Mutating an antibody Fv against an actinomycete helix-turn-helix protein

The target was a helix-turn-helix domain-containing protein from Actinomycetes, possibly a single domain of it: MSEAADRNPRVRLTSSSETGRAALATTDAAYYIGLAPATLKKWRVTGDGPPYVKIGTRIVYLVEDLHAWLLAHRIK

The starting antibody Fv was: VH: EVQLEESGPELVKPGASVKISCKASGYSLTLYYTNWLRQKPGQGLEWIGWVSRTNTGYNEKFKDKATLTADTSSSIVYMHLSSLTSDDNAVYFCTRRFSFSGLDYWGEGTLLTVSS VL: DILMTQTPLSLPVSLGDQASISCRSSQSLLDILGNNLLEWYLQKPGQSPTLLIYKASNRASGVPDRFSGSGSGTDFTLKISRVEAEDLGVYYCFQHVELPPTFGAGTKLEVK

Here is the predicted structure of the unmutated complex.
Amino acid sequence: MSEAADRNPRVRLTSSSETGRAALATTDAAYYIGLAPATLKKWRVTGDGPPYVKIGTRIVYLVEDLHAWLLAHRIK
Amino acid sequence: EVQLEESGPELVKPGASVKISCKASGYSLTLYYTNWLRQKPGQGLEWIGWVSRTNTGYNEKFKDKATLTADTSSSIVYMHLSSLTSDDNAVYFCTRRFSFSGLDYWGEGTLLTVSS
Amino acid sequence: DILMTQTPLSLPVSLGDQASISCRSSQSLLDILGNNLLEWYLQKPGQSPTLLIYKASNRASGVPDRFSGSGSGTDFTLKISRVEAEDLGVYYCFQHVELPPTFGAGTKLEVK
């Protein structure tokens, strides 16, 4: 991310549920889970990554699904 | 308890279509990719495709044969198979995947018999 | 498509023996995260497959520790340290690194 993007609230990953977005586009979703956007794109093809929602031609990831996905990958 | 309950066996004539269901209980369909596979008599396993919400991915071999849909409100996934021939004789399985965790729960399989 | 080659296709054993099953892929099964997306399944006669191993070496929940998976890239092995009657059936390896995901032809584990 550029330094300008780091100062822009729309592109900064927030932990605050009060002001956070409920759905994230691919780039922001990848940032949320700590991976490259290309990884999410490949997983959509193979059916391996976090679930996503398709709205027309747009793809978004629900923040609650990304969080549940991250928690399920914790090693116990 | 996680369960995948498939619809019962089908006996159909060549050229017909069939719709096989897979009812999920004990988990949310929206968080998983429901995968479909088939196994011809005495043979190994072939992957058909996956469905998650309204999104799908298909094995190119089955793209014109199978259509996968999901009704998340009823927790049922469907596979529609068209233009059936005896080459489609097989047991069809639904199973789920959550990321890399493997296909951990499977339906009991639906036997499809296409008789001439 | 990635070709998955299992050897042997038939493996007769005595109960209590160690069994070893090989799976080779025509391409690397490493994903960009460094995981080997290779799984092992057991199918008993008349039943659905059951998951044994995921990511080449991780045992699925409820799978006894006599099952172990190893290997990386293109060569993978499933070992059963002491075969029990409940282990008899057909073993399949499976890759999901690329579309379409593909299975090996299976290895039938059976009593001598």

The target site combined two helical stretches, around Lys42 to Thr46 and Asp65 to His73, with a loop from Gly47 to Tyr52 that led into a strand. Antibody residues carry H: or L: for the heavy or light chain and are numbered sequentially along each chain; unprefixed residues are the target's. Every structure and binding effect described here was a computational prediction, not a measurement. Each mutant was compared with its parent, the best design up to that point. The starting Fv could not be placed on the target with confidence.

1. The first mutant combined H:Ser52Asn, H:Gly57Gln and L:Pro101Gly, and was predicted to bind far more tightly than the starting Fv. A defined pose emerged. In CDR-H2, H:Gln57 lay against Val45 and H:Asn52 grazed Pro51, while L:Gly101 in CDR-L3 made no lasting contact. This mutant alone could not apportion the credit. It became the parent.

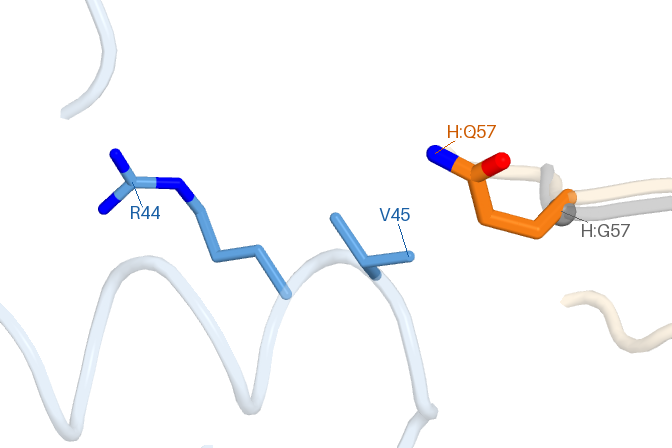
H:Gly57Gln beside Arg44 and Val45, with the old side chain in gray, the new in orange and target residues in blue. Only one of the repeated predictions is pictured each time, with dashes for its possible hydrogen bonds; the text counts only contacts that most of the models share.

2. Taken on its own, H:Tyr33Ser in CDR-H1 was predicted to disfavor binding strongly. The tyrosine had rested on Gly47 and hydrogen-bonded to the Pro50 backbone; with serine, no reliable pose remained. Glycine leaves a loop's backbone exposed to a flat ring, and serine was probably too short to cover that surface or reach the bond.

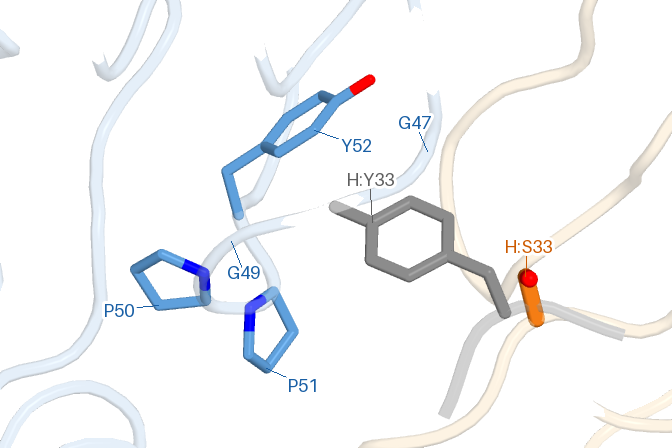
H:Tyr33Ser with Gly47, Gly49, Pro50, Pro51 and Tyr52.

3. In the mutant carrying H:Asn52Phe and H:Ser99Gly, modelled binding was far weaker than in the parent. The pose became uncertain. H:Ser99 in CDR-H3 had hydrogen-bonded to His73 and the Asp48 backbone, and glycine has no hydroxyl to offer. Phenylalanine may also have been too bulky beside Pro51, so either mutation could have been responsible.

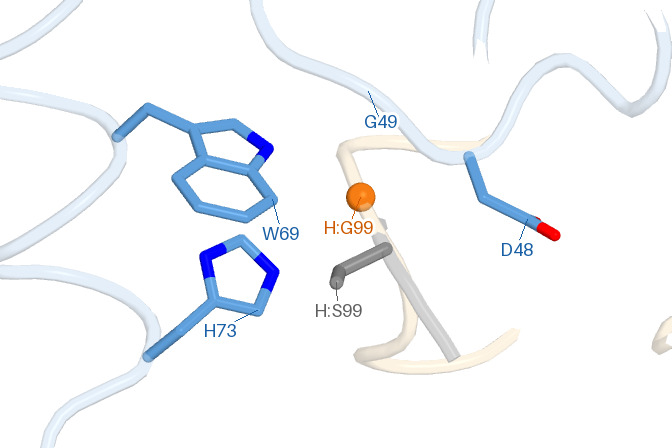
H:Ser99Gly with Asp48, Gly49, Trp69 and His73.

4. Next came H:Arg53Lys, H:Asn55Leu and H:Arg97His, and the prediction was a large loss of binding. Again no dependable pose was found. The parent's H:Arg53 and H:Arg97 had formed salt bridges with Asp65 and Asp48, respectively, and H:Asn55 had hydrogen-bonded to the Tyr52 backbone. Lysine lacks arginine's forked tip, histidine is shorter and mostly neutral, and leucine's side chain cannot hydrogen-bond, so all three polar links were at risk.

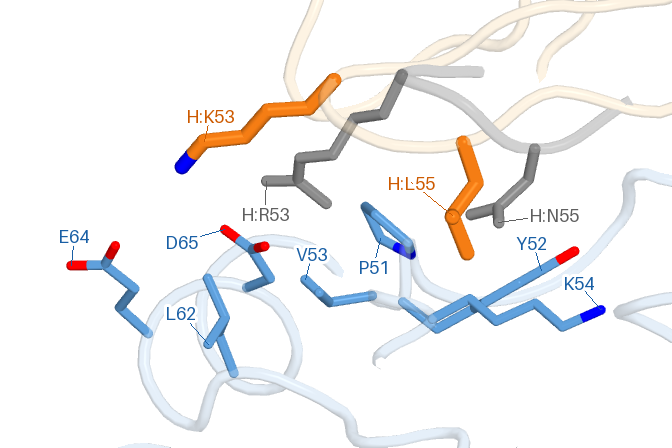
H:Arg53Lys and H:Asn55Leu amid Pro51 to Lys54, Leu62, Glu64 and Asp65.

5. The pairing of H:Leu103Met with L:Val97Ile gave a tighter predicted binder than the parent. Neither residue at H:103 held a steady target contact, and L:97 kept its hydrogen bond to Lys42, made through its own backbone. Elsewhere, H:Phe98 gained packing against Lys76. The mutated residues' contacts did not explain the gain, and both mutations were carried forward.

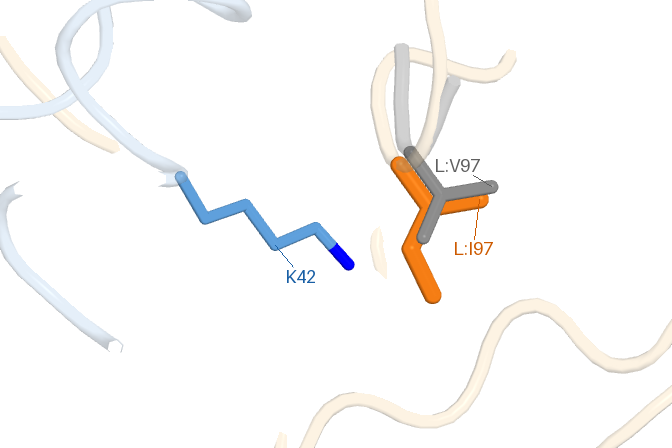
L:Val97Ile beside Lys42.

6. Taken together, H:Ser99Arg and L:Ile97Lys were predicted to disfavor binding heavily. The arginine packed against Trp69 and His73 and kept a hydrogen bond to His73, but not to the Asp48 backbone. L:Lys97 lost the backbone bond to Lys42, possibly through repulsion between like charges. H:Leu31 also left Trp69, and H:Phe98 left His73 and Lys76, suggesting that the long arginine had displaced its neighbors.

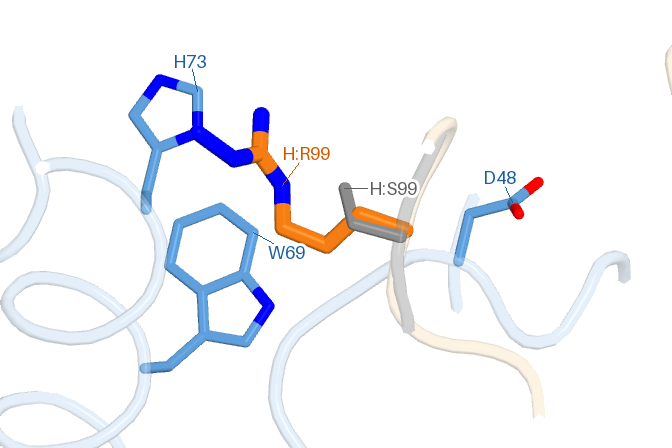
H:Ser99Arg with Asp48, Trp69 and His73.

7. With H:Tyr33Thr, H:Arg53Gly and H:Phe98Gly, computed binding was much weaker than in the parent. Threonine only brushed Gly47, the Asp65 salt bridge vanished, and so did H:Phe98's packing on Trp69, Ala72, His73 and Lys76. The pose shifted, taking H:Leu31 off Pro51, Ala68 and Trp69. New hydrogen bonds from H:Asn55 to Tyr52 and Lys54 apparently could not offset the removal of three large side chains.

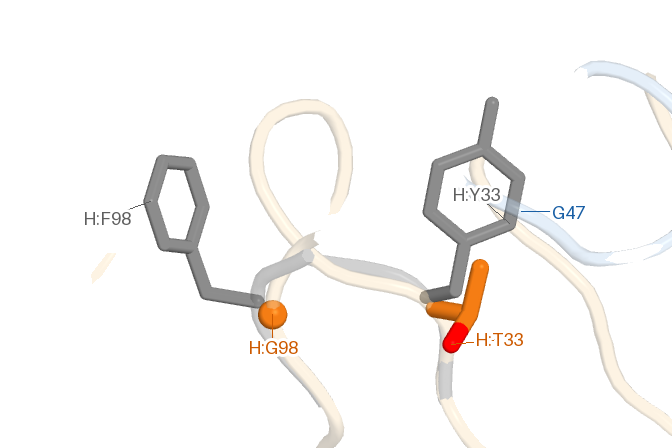
H:Phe98Gly and H:Tyr33Thr with Gly47, the old binder laid onto the new pose.

8. For H:Phe98Gly, H:Ser99Trp and L:Ile97Phe, the prediction was essentially unchanged binding. H:Gly98 had no steady contact, but H:Trp99, in place of serine's hydrogen bonds, covered Ala68, Trp69 and Ala72. One aromatic ring seemed to stand in for another on this helix. H:Leu31 traded its former partners for Asp65, and L:Phe97 preserved the backbone bond to Lys42. The parent was retained.

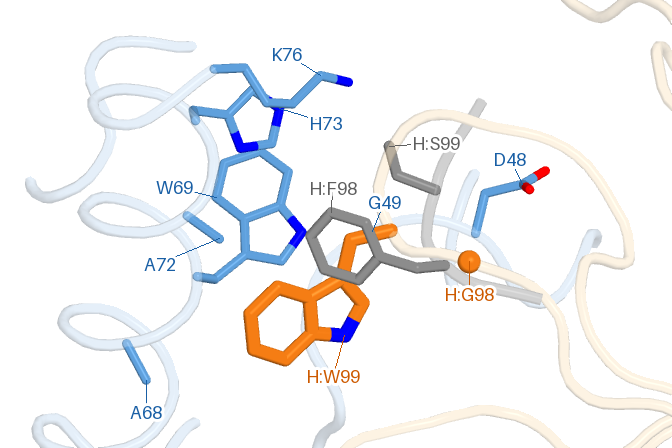
H:Ser99Trp and H:Phe98Gly with Asp48, Gly49, Ala68, Trp69, Ala72, His73 and Lys76.

9. The reversion H:Asn52Ser produced a far looser predicted binder than the parent. Both residues merely skimmed Pro51, and L:Leu33 even gained contact with Leu35, so the contacts did not account for the loss. Asparagine mattered in this background nonetheless, perhaps by supporting the shape of CDR-H2.

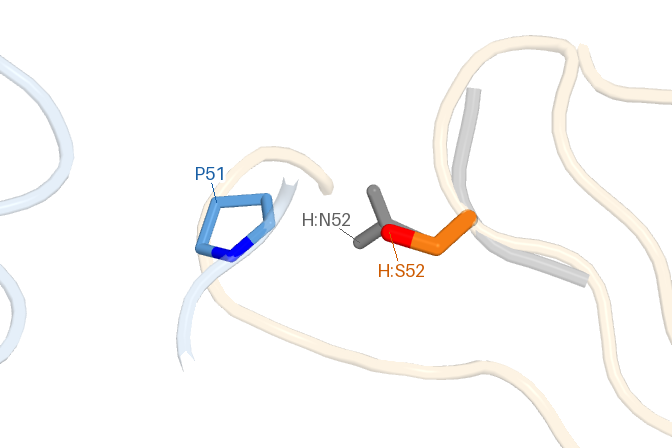
H:Asn52Ser beside Pro51.

10. By itself, H:Leu31Pro in CDR-H1 was predicted to disfavor binding. Leucine had spanned a hydrophobic patch formed by Pro51, Ala68 and Trp69, whereas proline kept only a glancing contact with Pro51. H:Thr30 picked up packing on Pro51, and H:Phe98 lost Lys76. Proline's compact ring probably could not reach across to the helix.

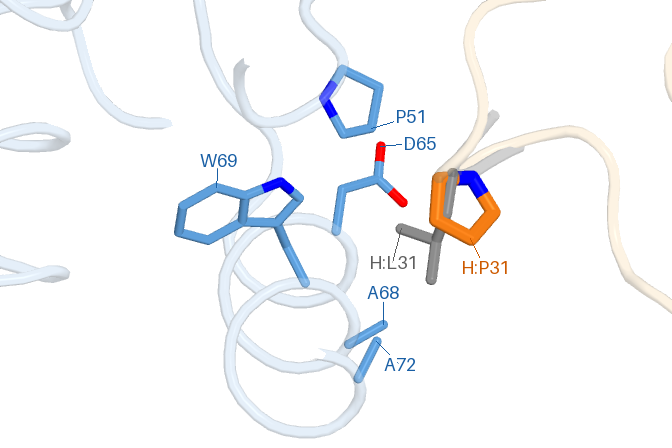
H:Leu31Pro with Pro51, Asp65, Ala68, Trp69 and Ala72.

11. In the H:Asn52Val and H:Asn55Val double mutant, predicted binding was far below the parent's. No trustworthy pose survived. Valine's side chain could not reproduce H:Asn55's hydrogen bond to the Tyr52 backbone, and two β-branched residues may have strained CDR-H2. Their effects could not be separated.

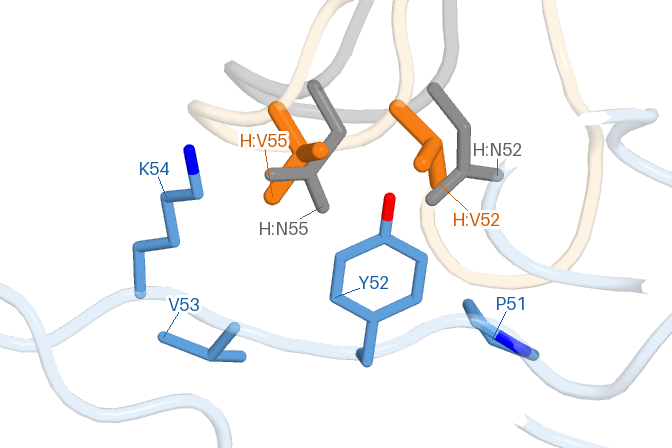
H:Asn55Val and H:Asn52Val with Pro51, Tyr52, Val53 and Lys54.

12. H:Gln57Thr was examined next, and the model indicated sharply reduced binding. Glutamine had packed against Val45, but threonine only grazed Arg44 and Val45, and H:Phe98 lost Lys76. Glutamine's methylene groups can lie along a hydrophobic neighbor, so the shorter threonine probably lacked the necessary reach.

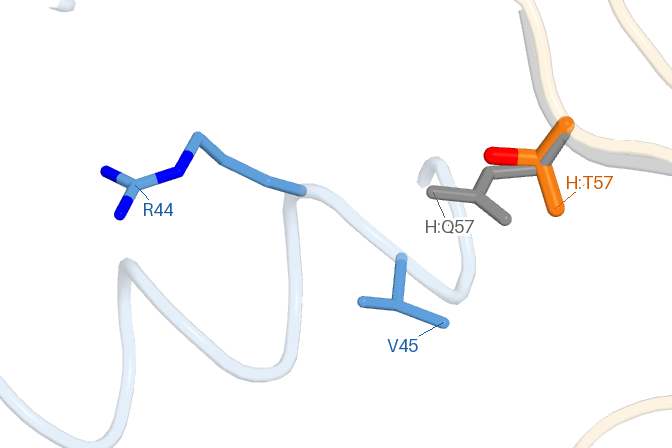
H:Gln57Thr beside Arg44 and Val45.

13. The combination of H:Leu31Trp and H:Arg53Ile yielded a much looser binder in the model. Tryptophan kept only Ala68 of leucine's three partners, suggesting a poor fit despite its size. Isoleucine gave up both the Asp65 salt bridge and the packing on Val53, making only faint contact with Tyr52. H:Ser99 gained contacts with Trp69, while H:Phe98 lost Lys76.

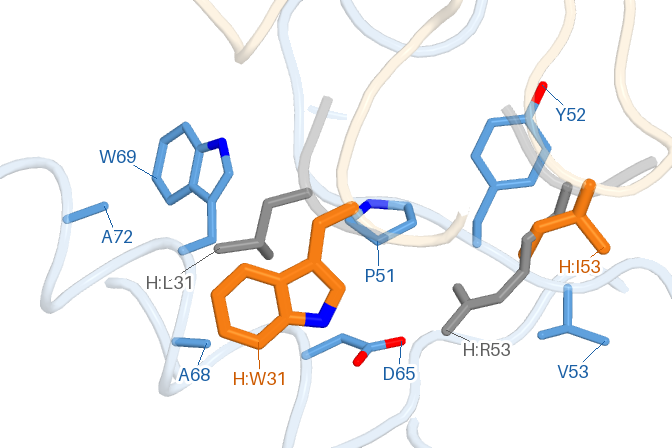
H:Leu31Trp and H:Arg53Ile with Pro51 to Val53, Asp65, Ala68, Trp69 and Ala72.

14. As a single change, H:Phe100Leu in CDR-H3 was predicted to favor binding. Phenylalanine had packed on Trp43 and Asp48, and leucine kept only Asp48. H:Ser99 lost its bond to the Asp48 backbone but settled against Trp69 and His73, and H:Tyr33 gained Pro51. The smaller side chain may have let its neighbors seat more closely. This mutant became the parent.

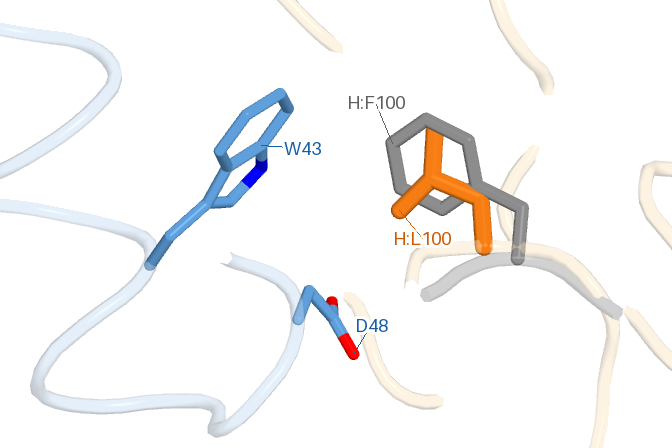
H:Phe100Leu with Trp43 and Asp48.

15. In the L:Glu98Ile mutant, the modelled association was far weaker than in the parent. Glutamate in CDR-L3 had lightly touched Lys42 and Thr46; isoleucine brushed only Thr46, and H:Tyr33 lost Pro51. Attraction between glutamate and Lys42 may have helped even without a salt bridge, though such faint contacts hardly explained so large an effect.

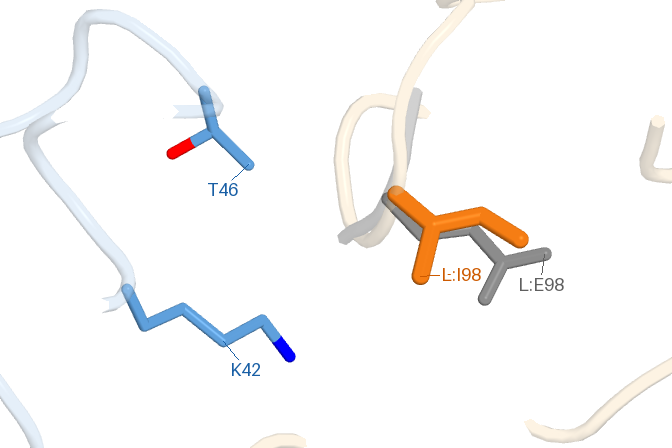
L:Glu98Ile with Lys42 and Thr46.

16. For H:Asn55Ser, the prediction was greatly reduced binding. Serine still packed on Tyr52 but made no hydrogen bond to its backbone. H:Tyr33 lost Pro51, H:Trp50 lost Tyr52 and H:Arg53 lost Val53. Asparagine's longer reach and amide group seemed to hold this part of the interface in register.

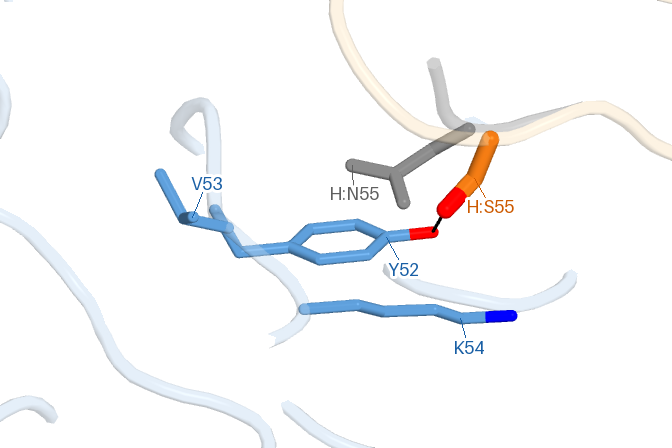
H:Asn55Ser with Tyr52, Val53 and Lys54.

The best design was mutant 14, which had a confidently modelled interface and was predicted to bind far better than the starting Fv. It carried H:Ser52Asn, H:Gly57Gln, H:Phe100Leu, H:Leu103Met, L:Val97Ile and L:Pro101Gly: VH: EVQLEESGPELVKPGASVKISCKASGYSLTLYYTNWLRQKPGQGLEWIGWVNRTNTQYNEKFKDKATLTADTSSSIVYMHLSSLTSDDNAVYFCTRRFSLSGMDYWGEGTLLTVSS VL: DILMTQTPLSLPVSLGDQASISCRSSQSLLDILGNNLLEWYLQKPGQSPTLLIYKASNRASGVPDRFSGSGSGTDFTLKISRVEAEDLGVYYCFQHIELPGTFGAGTKLEVK

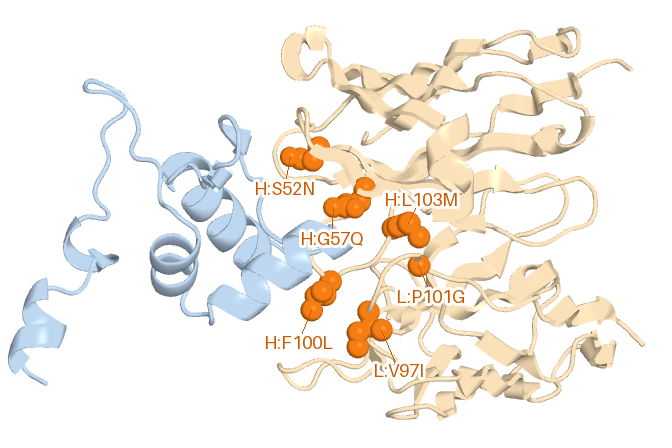
The final complex, with the target in pale blue, the binder in pale orange and side chains that differ from the start as orange spheres.

The predictions favored a binder that covered the Gly47 to Tyr52 loop with aromatic rings and hydrogen-bonded to exposed target backbone. H:Tyr33 bonded to Pro50, H:Asn55 to Tyr52 and H:Trp50, which was never varied, to Val45. Asparagine was also preferred at H:52, and glutamine at H:57 beside Val45. The target's aspartates were matched by arginines, H:Arg53 for Asp65 and H:Arg97 for Asp48, although these were replaced only alongside other mutations.

On the helix bearing Trp69, the models favored leucine at H:31 and an aromatic ring from CDR-H3, either H:Phe98 beside a small H:Ser99 or, in one comparable mutant, H:Trp99 beside H:Gly98. Leucine outperformed phenylalanine at H:100. Near Lys42, the backbone bond from L:97 persisted with valine, isoleucine or phenylalanine, and glutamate was preferred to isoleucine at L:98. The predictions argued against shortening H:33, H:52, H:55 or H:57, placing proline at H:31, or removing the acidic residue near Lys42, and they warned that a faint contact did not make a residue safe to replace.